The site on this viral A-type inclusion protein from Psychroflexus poses a mixed chemical problem. Its helices expose a greasy stretch of methionines and aromatic rings, with aspartates on one side and a lysine, an arginine and several serines on the other. A binder has to cover the grease without stranding the polar groups around it.

Target sequence: MKFILKSILIGMVFISFSCQKEEESAEAKAFDAQMKQTIQIHDDVMPQMSKINNLITELESEKEELESLEEVNTQLVGEHAAAIADLQKAHDIMMAWMKSFSSSFSRTEINTGLQAKDKDSIKAKVELLEMQYNSAEEMKAAINFSIENAQKVLAKQSL

Starting minibinder: QNADDLARELGRAMFMRYFALMEALKENEGDDDEEFEELADEAEKMFEKMMKTMQKIIKALDKQQ

Structure prediction before any mutation:
Amino acid sequence: MKFILKSILIGMVFISFSCQKEEESAEAKAFDAQMKQTIQIHDDVMPQMSKINNLITELESEKEELESLEEVNTQLVGEHAAAIADLQKAHDIMMAWMKSFSSSFSRTEINTGLQAKDKDSIKAKVELLEMQYNSAEEMKAAINFSIENAQKVLAKQSL
Amino acid sequence: QNADDLARELGRAMFMRYFALMEALKENEGDDDEEFEELADEAEKMFEKMMKTMQKIIKALDKQQ
């Protein structure tokens, strides 16, 4: 019985070491994959971001024309104003996200990968990246909505 | 499509430059509060200008299609 117990303890130590090594490697690979996905969301939103200033200019011009009419459609003026405000907010959301992201990670973590070596630091970095990924998806949704709404408002006037 | 690809590429390049600048500012945080604030403000203004320039370039490319 004493020899069996010693063999079990030795085997448990080896199993634990092997599991810990594989877990650390798997976490590093997952971190790199999610980092790439998070930055890809930013990149994929950029075509939409490129439209914002032009849409604001068009909405402001149409709003001014509507306000100059003898009979002012206050609902349509309000819709133009709200669309402009949403586009400004969409711009601010991207700026805020980039500031938050750049304060959370290093260029080494982006280019080379997870640098933390202890379990608590690894977990903290993985959780932080999950938060930034979710924030990027929310940012993408907000930006796309603001642009689609602005285009819809402009289409009402052009028709 | 060409305009979309250019927006992705320019957007990524602008982000990486903003990132590098903010990382350099973070390394110097607390040395001189006035200088840090001026540099951070300049970084944000430069990025705003680059975004506006990108939007103008993309608009011009869309007209060529």

The starting design meets the site with two helices. Every structure and outcome here comes from computation, and none has been tested at the bench. Substituted residues always belong to the binder, and the partners they touch belong to the target.

## Trial 1: A7R and R12P

In the first helix, Ala7 rests against Pro47, while Arg12 lies on Ile39 and forms a salt bridge with Asp43. A7R with R12P: a far worse binder, by prediction. No reliable complex emerges. Proline cannot pair with Asp43 and probably disrupts the helix, though crowding by Arg7 could also contribute.

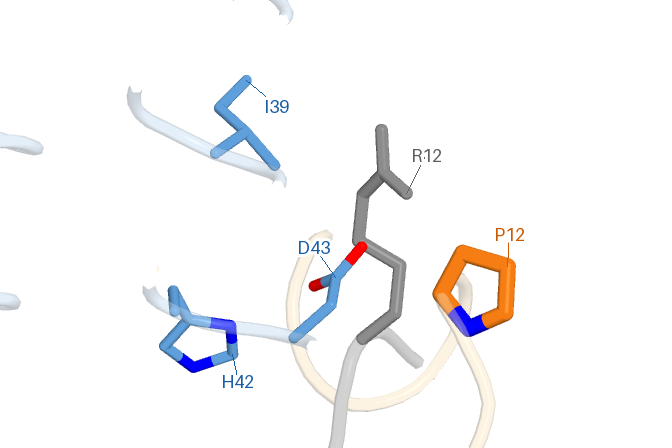
R12P laid onto the earlier design's pose near Ile39, His42 and Asp43, with the old side chain gray, the new one orange and target residues blue. Here and below, any dashes link polar atoms that lie close in one sampled model; the text goes by what most predictions agree on, which may be fewer bonds.

## Trial 2: D4F and Q55L

Asp4 touches Pro47. Gln55, in the second helix, lies against Ser50 and hydrogen bonds to the backbone of Met49 and Asn53. As a result of D4F and Q55L, predicted affinity decreases. Phe4 still meets Pro47, and Leu55 contacts Met49 and Ser50 without hydrogen bonding. The binder's Lys26 also loses its bond to Ser102. Greasy side chains may suit these exposed edges poorly.

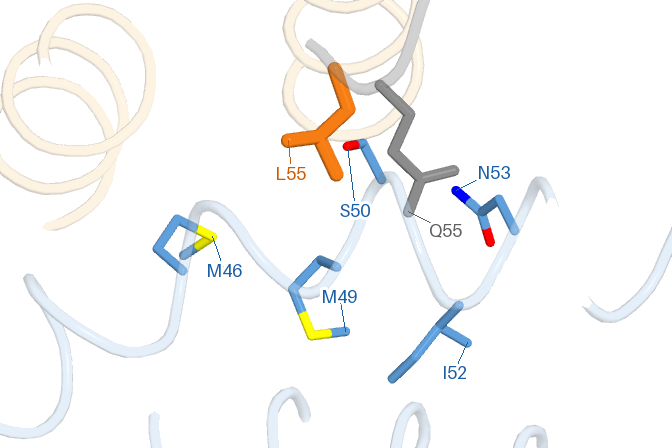
Q55L beside the target's Met49, Ser50 and Asn53.

## Trial 3: A7P and R12Y

Here A7P replaces the alanine on Pro47, and R12Y the arginine paired with Asp43. Together they severely impair modelled binding. The binder cannot be placed with confidence. Tyrosine offers the aspartate no charge, and proline removes a helical backbone hydrogen bond, so either could be responsible.

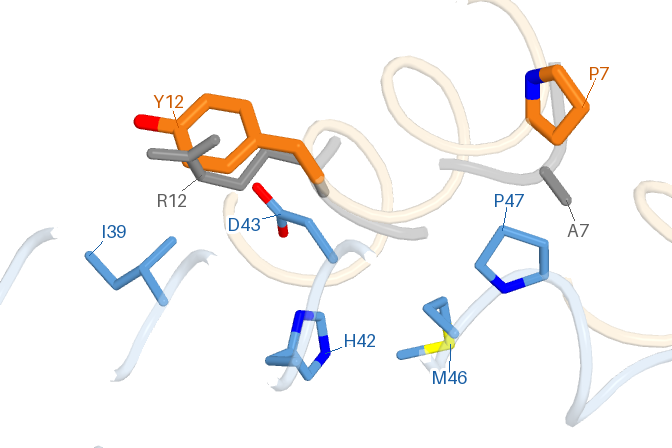
R12Y and A7P near the target's Ile39, Asp43 and Pro47.

## Trial 4: R8Y and M22K

Arg8 pairs with Asp44 and leans on Pro47, while Met22 only grazes Ser102. The R8Y, M22K variant is predicted to bind far less tightly than the current lead. Its position on the target is uncertain. Tyrosine cannot keep the salt bridge, and Lys22 may bring positive charge too near the target's Lys99.

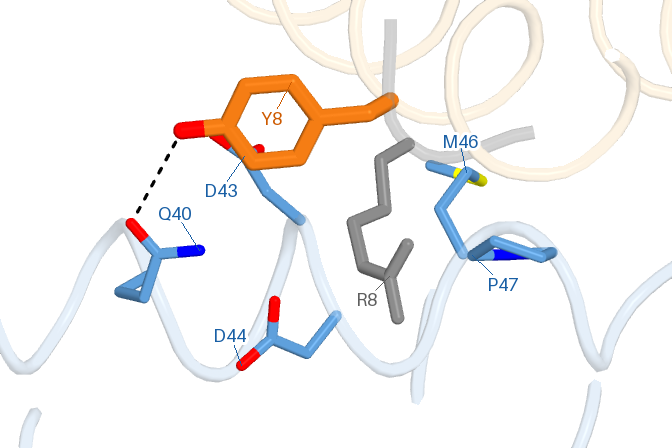
R8Y beside the target's Asp43, Asp44 and Pro47.

## Trial 5: Y18A and E48N

Tyr18 covers Met98 and Lys99, and Glu48 lies against His91 and Met95. Y18A with E48N: a worse binder in the computation. Ala18 hardly reaches Ser102 and Asn48 hardly reaches Met95, while neighboring contacts shuffle. Both side chains are shorter, and the likely cost is uncovered surface along this target helix.

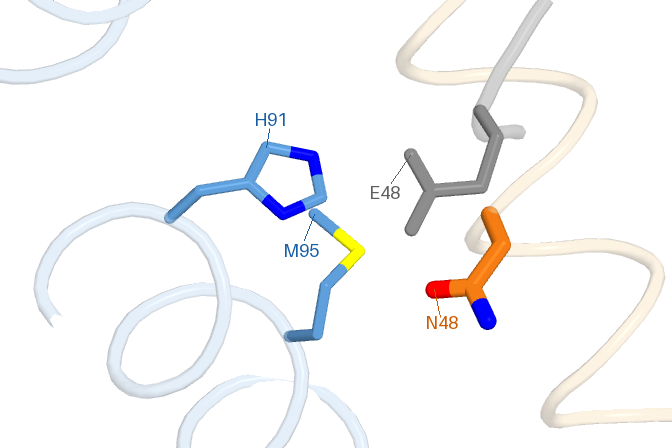
E48N beside the target's His91 and Met95.

## Trial 6: A20K and K26E

Ala20 sits against Arg107, and Lys26 donates a hydrogen bond to the backbone of Ser102. With A20K and K26E, predicted affinity drops sharply. No dependable binding mode is found. Lys20 would put like charges together, and glutamate cannot donate to a backbone carbonyl; both are plausible causes.

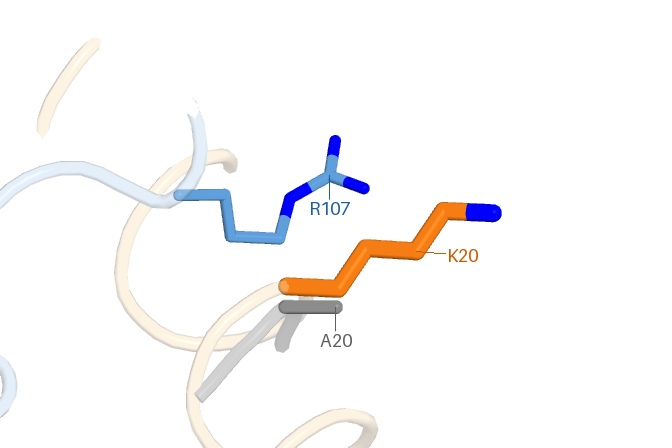
A20K beside the target's Arg107.

## Trial 7: A7K and Y18D

A7K lengthens the small residue facing Pro47, and Y18D replaces the ring over Met98 and Lys99. In this binder, the pair greatly impairs predicted binding. The docking becomes uncertain. Aspartate beside methionine would be costly to strip of water, and lysine may not fit where alanine does.

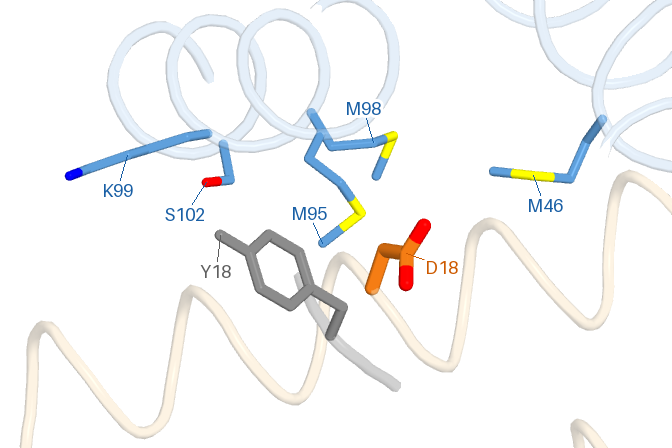
Y18D near the target's Met98, Lys99 and Ser102.

## Trial 8: R12V, M22D, E23H and F47I

Arg12 pairs with Asp43, and Met22 skims Ser102. Glu23 touches Ser106 and holds Arg107 by both a salt bridge and a backbone hydrogen bond, while Phe47 covers Met95 and Met98. The variant with R12V, M22D, E23H and F47I is expected to bind far more weakly than the current lead. It has no trustworthy bound structure. Charge pairs are removed on both sides of the site, but the blame cannot be divided among the substitutions.

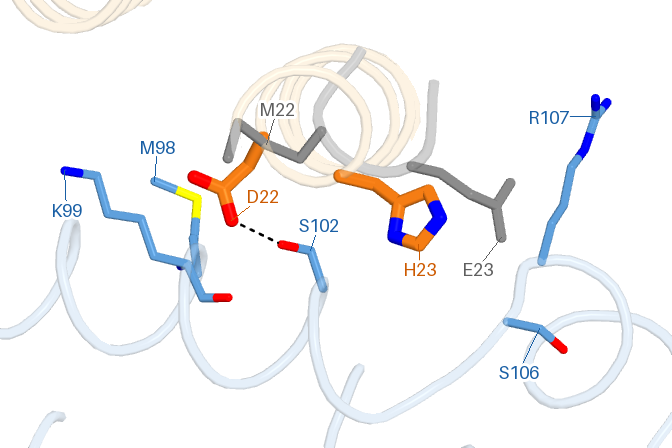
E23H and M22D near the target's Ser102, Ser106 and Arg107.

## Trial 9: A40S and Q55N

Ala40, in the second helix, has no consistent partner, and Gln55 bonds to the backbone of Met49 and Asn53. A40S with Q55N: a better predicted binder, and now the current lead. Ser40 brushes Lys99, and Asn55 rests on Ser50 without the old hydrogen bonds. The binder's Glu44 gains Met95 and its Met54 gains Met46, though its Lys59 leaves Asn54. Perhaps the helix settles closer to the methionines. Losing those hydrogen bonds is evidently tolerable, so it is unlikely to explain trial 2 by itself.

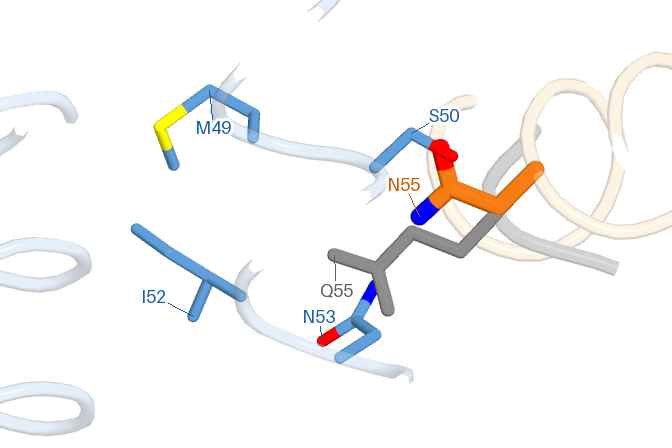
Q55N beside the target's Met49, Ser50 and Asn53.

## Trial 10: M16L and F47L

Met16 makes only glancing contact with Ile110, and Phe47 sits on Met95 and Met98. As a result of M16L and F47L, computed affinity increases, and both are carried forward. Leu16 has no steady partner, while Leu47 keeps both methionines. The binder's Met14 now reaches Met46 and Met98, and its Tyr18 shifts from Met98 toward Ser102. The smaller leucine may let this core repack, although M16L could share the credit.

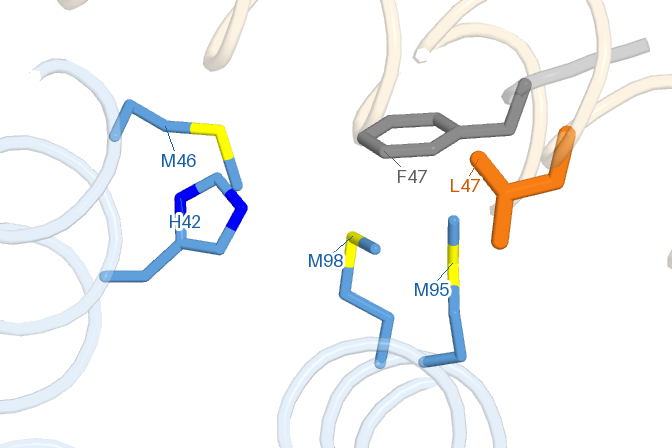
F47L among the target's Met46, Met95 and Met98.

## Trial 11: M22R and L47K

In the current lead, Met22 rests on Ser102 and Leu47 on Met95 and Met98. Introducing M22R and L47K badly impairs predicted binding. No convincing complex forms. Lys47 would bury a charge among methionines, a likely penalty, and charged residues at position 22 have also appeared only in variants that fare badly.

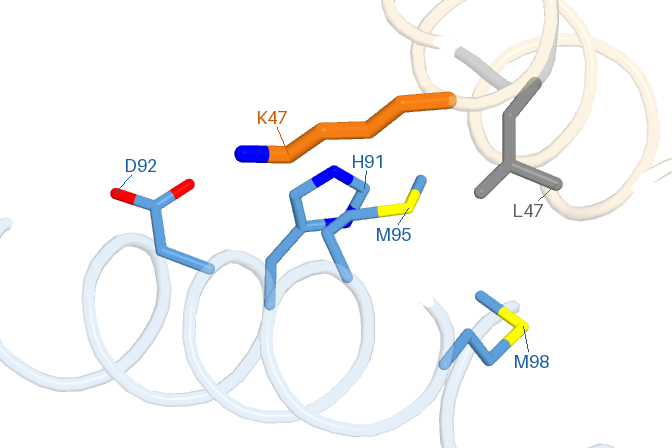
L47K laid onto the earlier design's pose near the target's His91, Met95 and Met98.

## Trial 12: E48K and K59D

Glu48 now hydrogen bonds to His91 as well as touching Met95, and Lys59 lies at the fringe of Ser50 and Asn54. The E48K, K59D variant is predicted to bind much less tightly than the current lead. Lys48 keeps only Met95, and Asp59 gains a hydrogen bond to Asn54. The binder's Asp4 and Arg8 leave Pro47, which its Ile58 picks up. This suggests a shift in seating, but the contacts do not explain so large a loss.

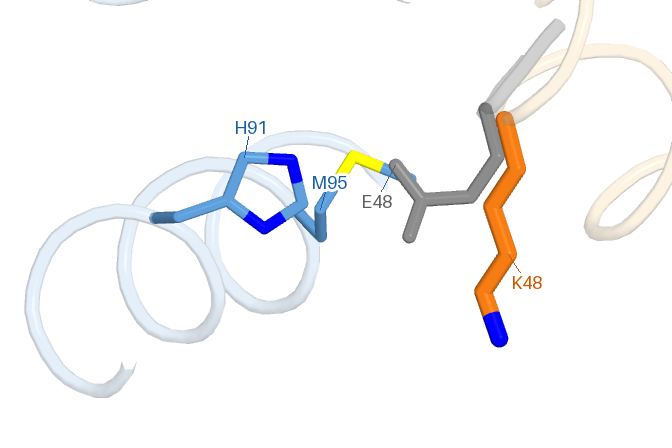
E48K beside the target's His91 and Met95.

## Trial 13: R8K, F19I, E23D and M50D

Arg8 pairs with Asp44, Phe19 spreads across Phe101, Ser102, Phe105, Ser106, Arg107 and Ile110, Glu23 holds Arg107, and Met50 has no regular partner. R8K, F19I, E23D and M50D: a better binder by prediction, which becomes the current lead. Lys8 preserves the salt bridge. Ile19 gives up Phe105 and Ser106, Asp23 keeps the backbone bond to Arg107 but not the salt bridge, and Asp50 stays clear of the target. The contacts do not account for the gain, and no single substitution can be credited.

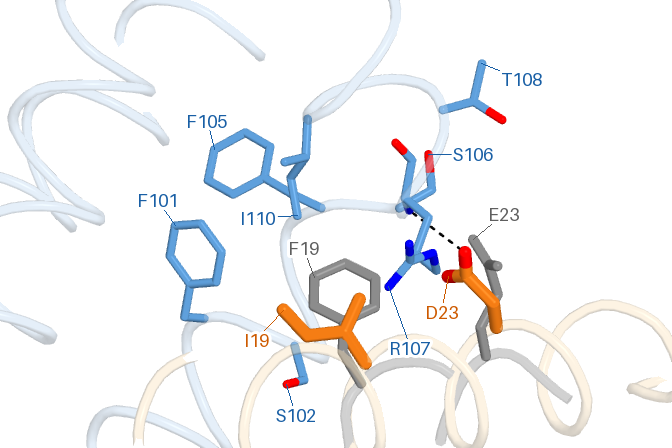
F19I and E23D near the target's Phe101, Ser106, Arg107 and Ile110.

## Trial 14: Y18A and E48L

Tyr18 lies on Lys99 and Ser102, while Glu48 bonds to His91 and touches Met95. With Y18A and E48L, modelled affinity falls. Leu48 retains Met95 without the hydrogen bond, and Ala18 scarcely meets Ser102. The binder's Met14 loses Met46 and its Leu47 loses Met95. As in trial 5, removing the ring may loosen the surrounding packing.

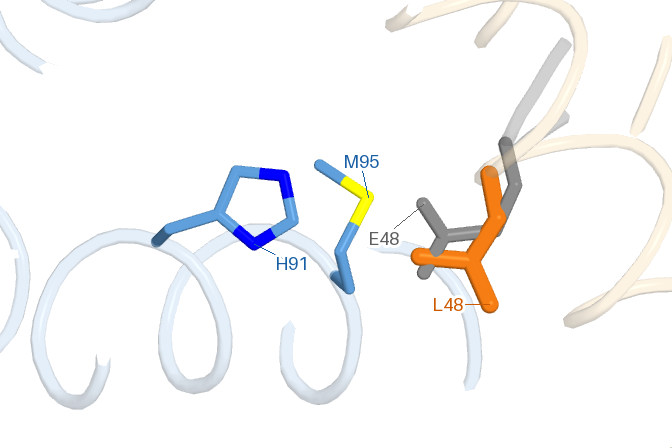
E48L beside the target's His91 and Met95.

## Trial 15: L25A and E48K

Leu25 makes no lasting target contact, and Glu48 again starts out on His91 and Met95. L25A and E48K have essentially no effect on predicted binding, and are not kept. Ala25 stays off the target, Lys48 touches only Met95, and the binder's Asp23 gains a salt bridge with Arg107. The His91 bond thus looks dispensable. That casts suspicion on K59D in trial 12 and Y18A in trials 5 and 14, although the backgrounds are not all the same.

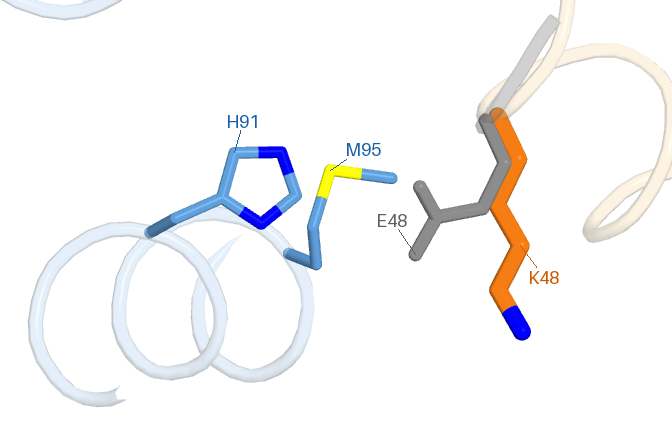
E48K next to the target's His91 and Met95.

## Trial 16: R17N and M54H

Arg17 has no stable partner on the target, and Met54 touches Met46. The R17N, M54H variant is expected to bind about as tightly as the current lead, which stays in place. Asn17 remains uninvolved and His54 keeps Met46. The second helix gains contacts at Ser50 and Met95 while the first loses some at Pro47 and Ile39, perhaps an even trade.

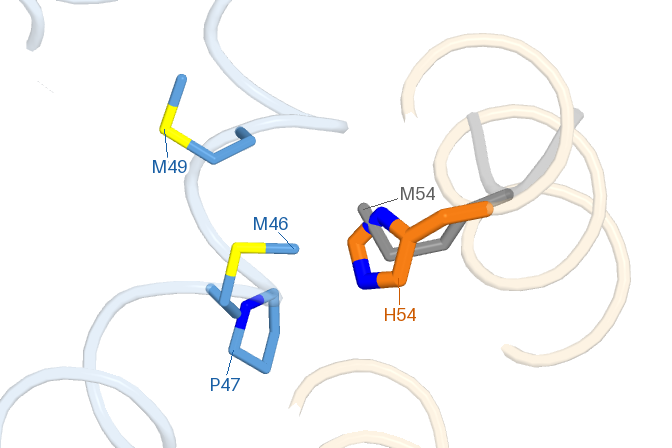
M54H beside the target's Met46, Pro47 and Met49.

## Trial 17: R12D and K26F

Arg12 still pairs with Asp43, and Lys26 bonds to the Ser102 backbone. R12D with K26F: a far worse predicted binder. Its placement is unresolved. Asp12 would face another negative charge, and the Phe26 ring cannot donate a hydrogen bond, so both ends of the helix probably suffer.

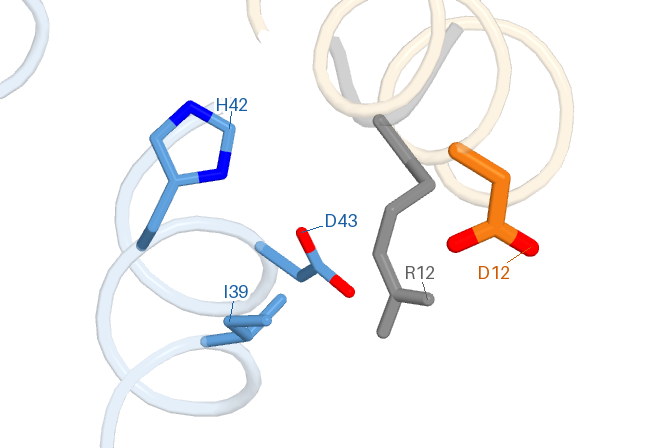
R12D laid onto the earlier design's pose near the target's Ile39, His42 and Asp43.

## Trial 18: A7V, K8R, Y18I and E48Q

Ala7 touches Pro47, Lys8 pairs with Asp44, Tyr18 covers Lys99 and Ser102, and Glu48 bonds to His91. As a result of A7V, K8R, Y18I and E48Q, predicted affinity decreases steeply. Val7 adds Met46 and Arg8 keeps the salt bridge, but Ile18 only brushes Ser102 and Gln48 retains just Met95. Earlier leads carry Arg8, so the likelier causes are extra bulk at position 7 and the missing ring at 18.

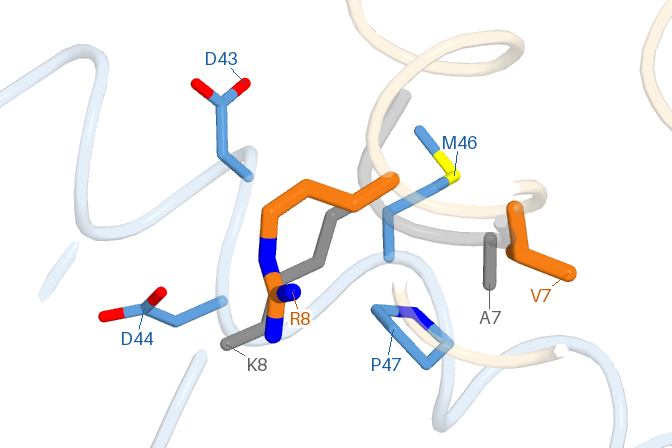
K8R and A7V near the target's Asp43, Asp44, Met46 and Pro47.

## What this target wants

The best design is the one from trial 13, carrying R8K, M16L, F19I, E23D, A40S, F47L, M50D and Q55N. It is predicted to bind far better than the start, with a confidently modelled interface.

Final sequence: QNADDLAKELGRAMFLRYIALMDALKENEGDDDEEFEELSDEAEKMLEKDMKTMNKIIKALDKQQ

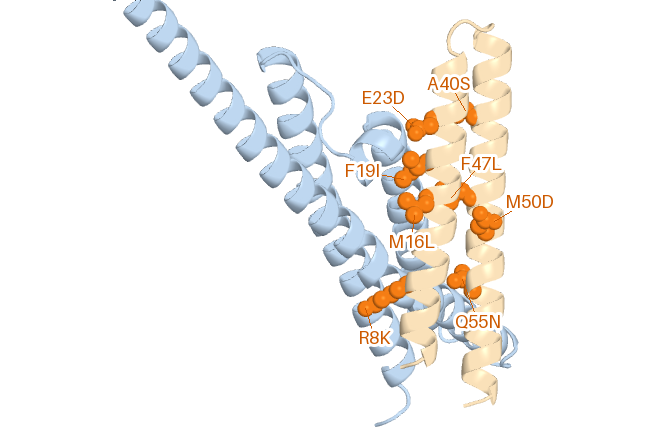
The whole final complex, with the target pale blue, the binder pale orange and side chains that differ from the start as orange spheres.

The predictions favor a hydrophobic center. The binder's Met14, Leu47 and Met51 cover the target's methionines, Phe15 sits against His42, Trp97, Met98 and Phe101, and Ile19 meets Phe101 and Ile110. Aliphatic residues serve at 19 and 47, while positions 14, 15 and 51 are never varied. Every variant lacking the binder's Tyr18 fares worse.

Around that center, they favor complementary polar groups on the binder: lysine or arginine at 8 for Asp44, arginine at 12 for Asp43, an acid at 23 for Arg107, and lysine at 26 for the Ser102 backbone. The untested Glu44 pairs with the target's Lys99. Position 7 appears best left as alanine and 55 suits asparagine, whereas 48 and 54 allow some latitude.

They disfavor proline in the first helix, charge at binder positions 18, 22 or 47, and like charges facing each other across the interface. Because every trial combines substitutions, these preferences are inferences from the pattern, and the gains at 19 and 47 in particular come packaged with other changes.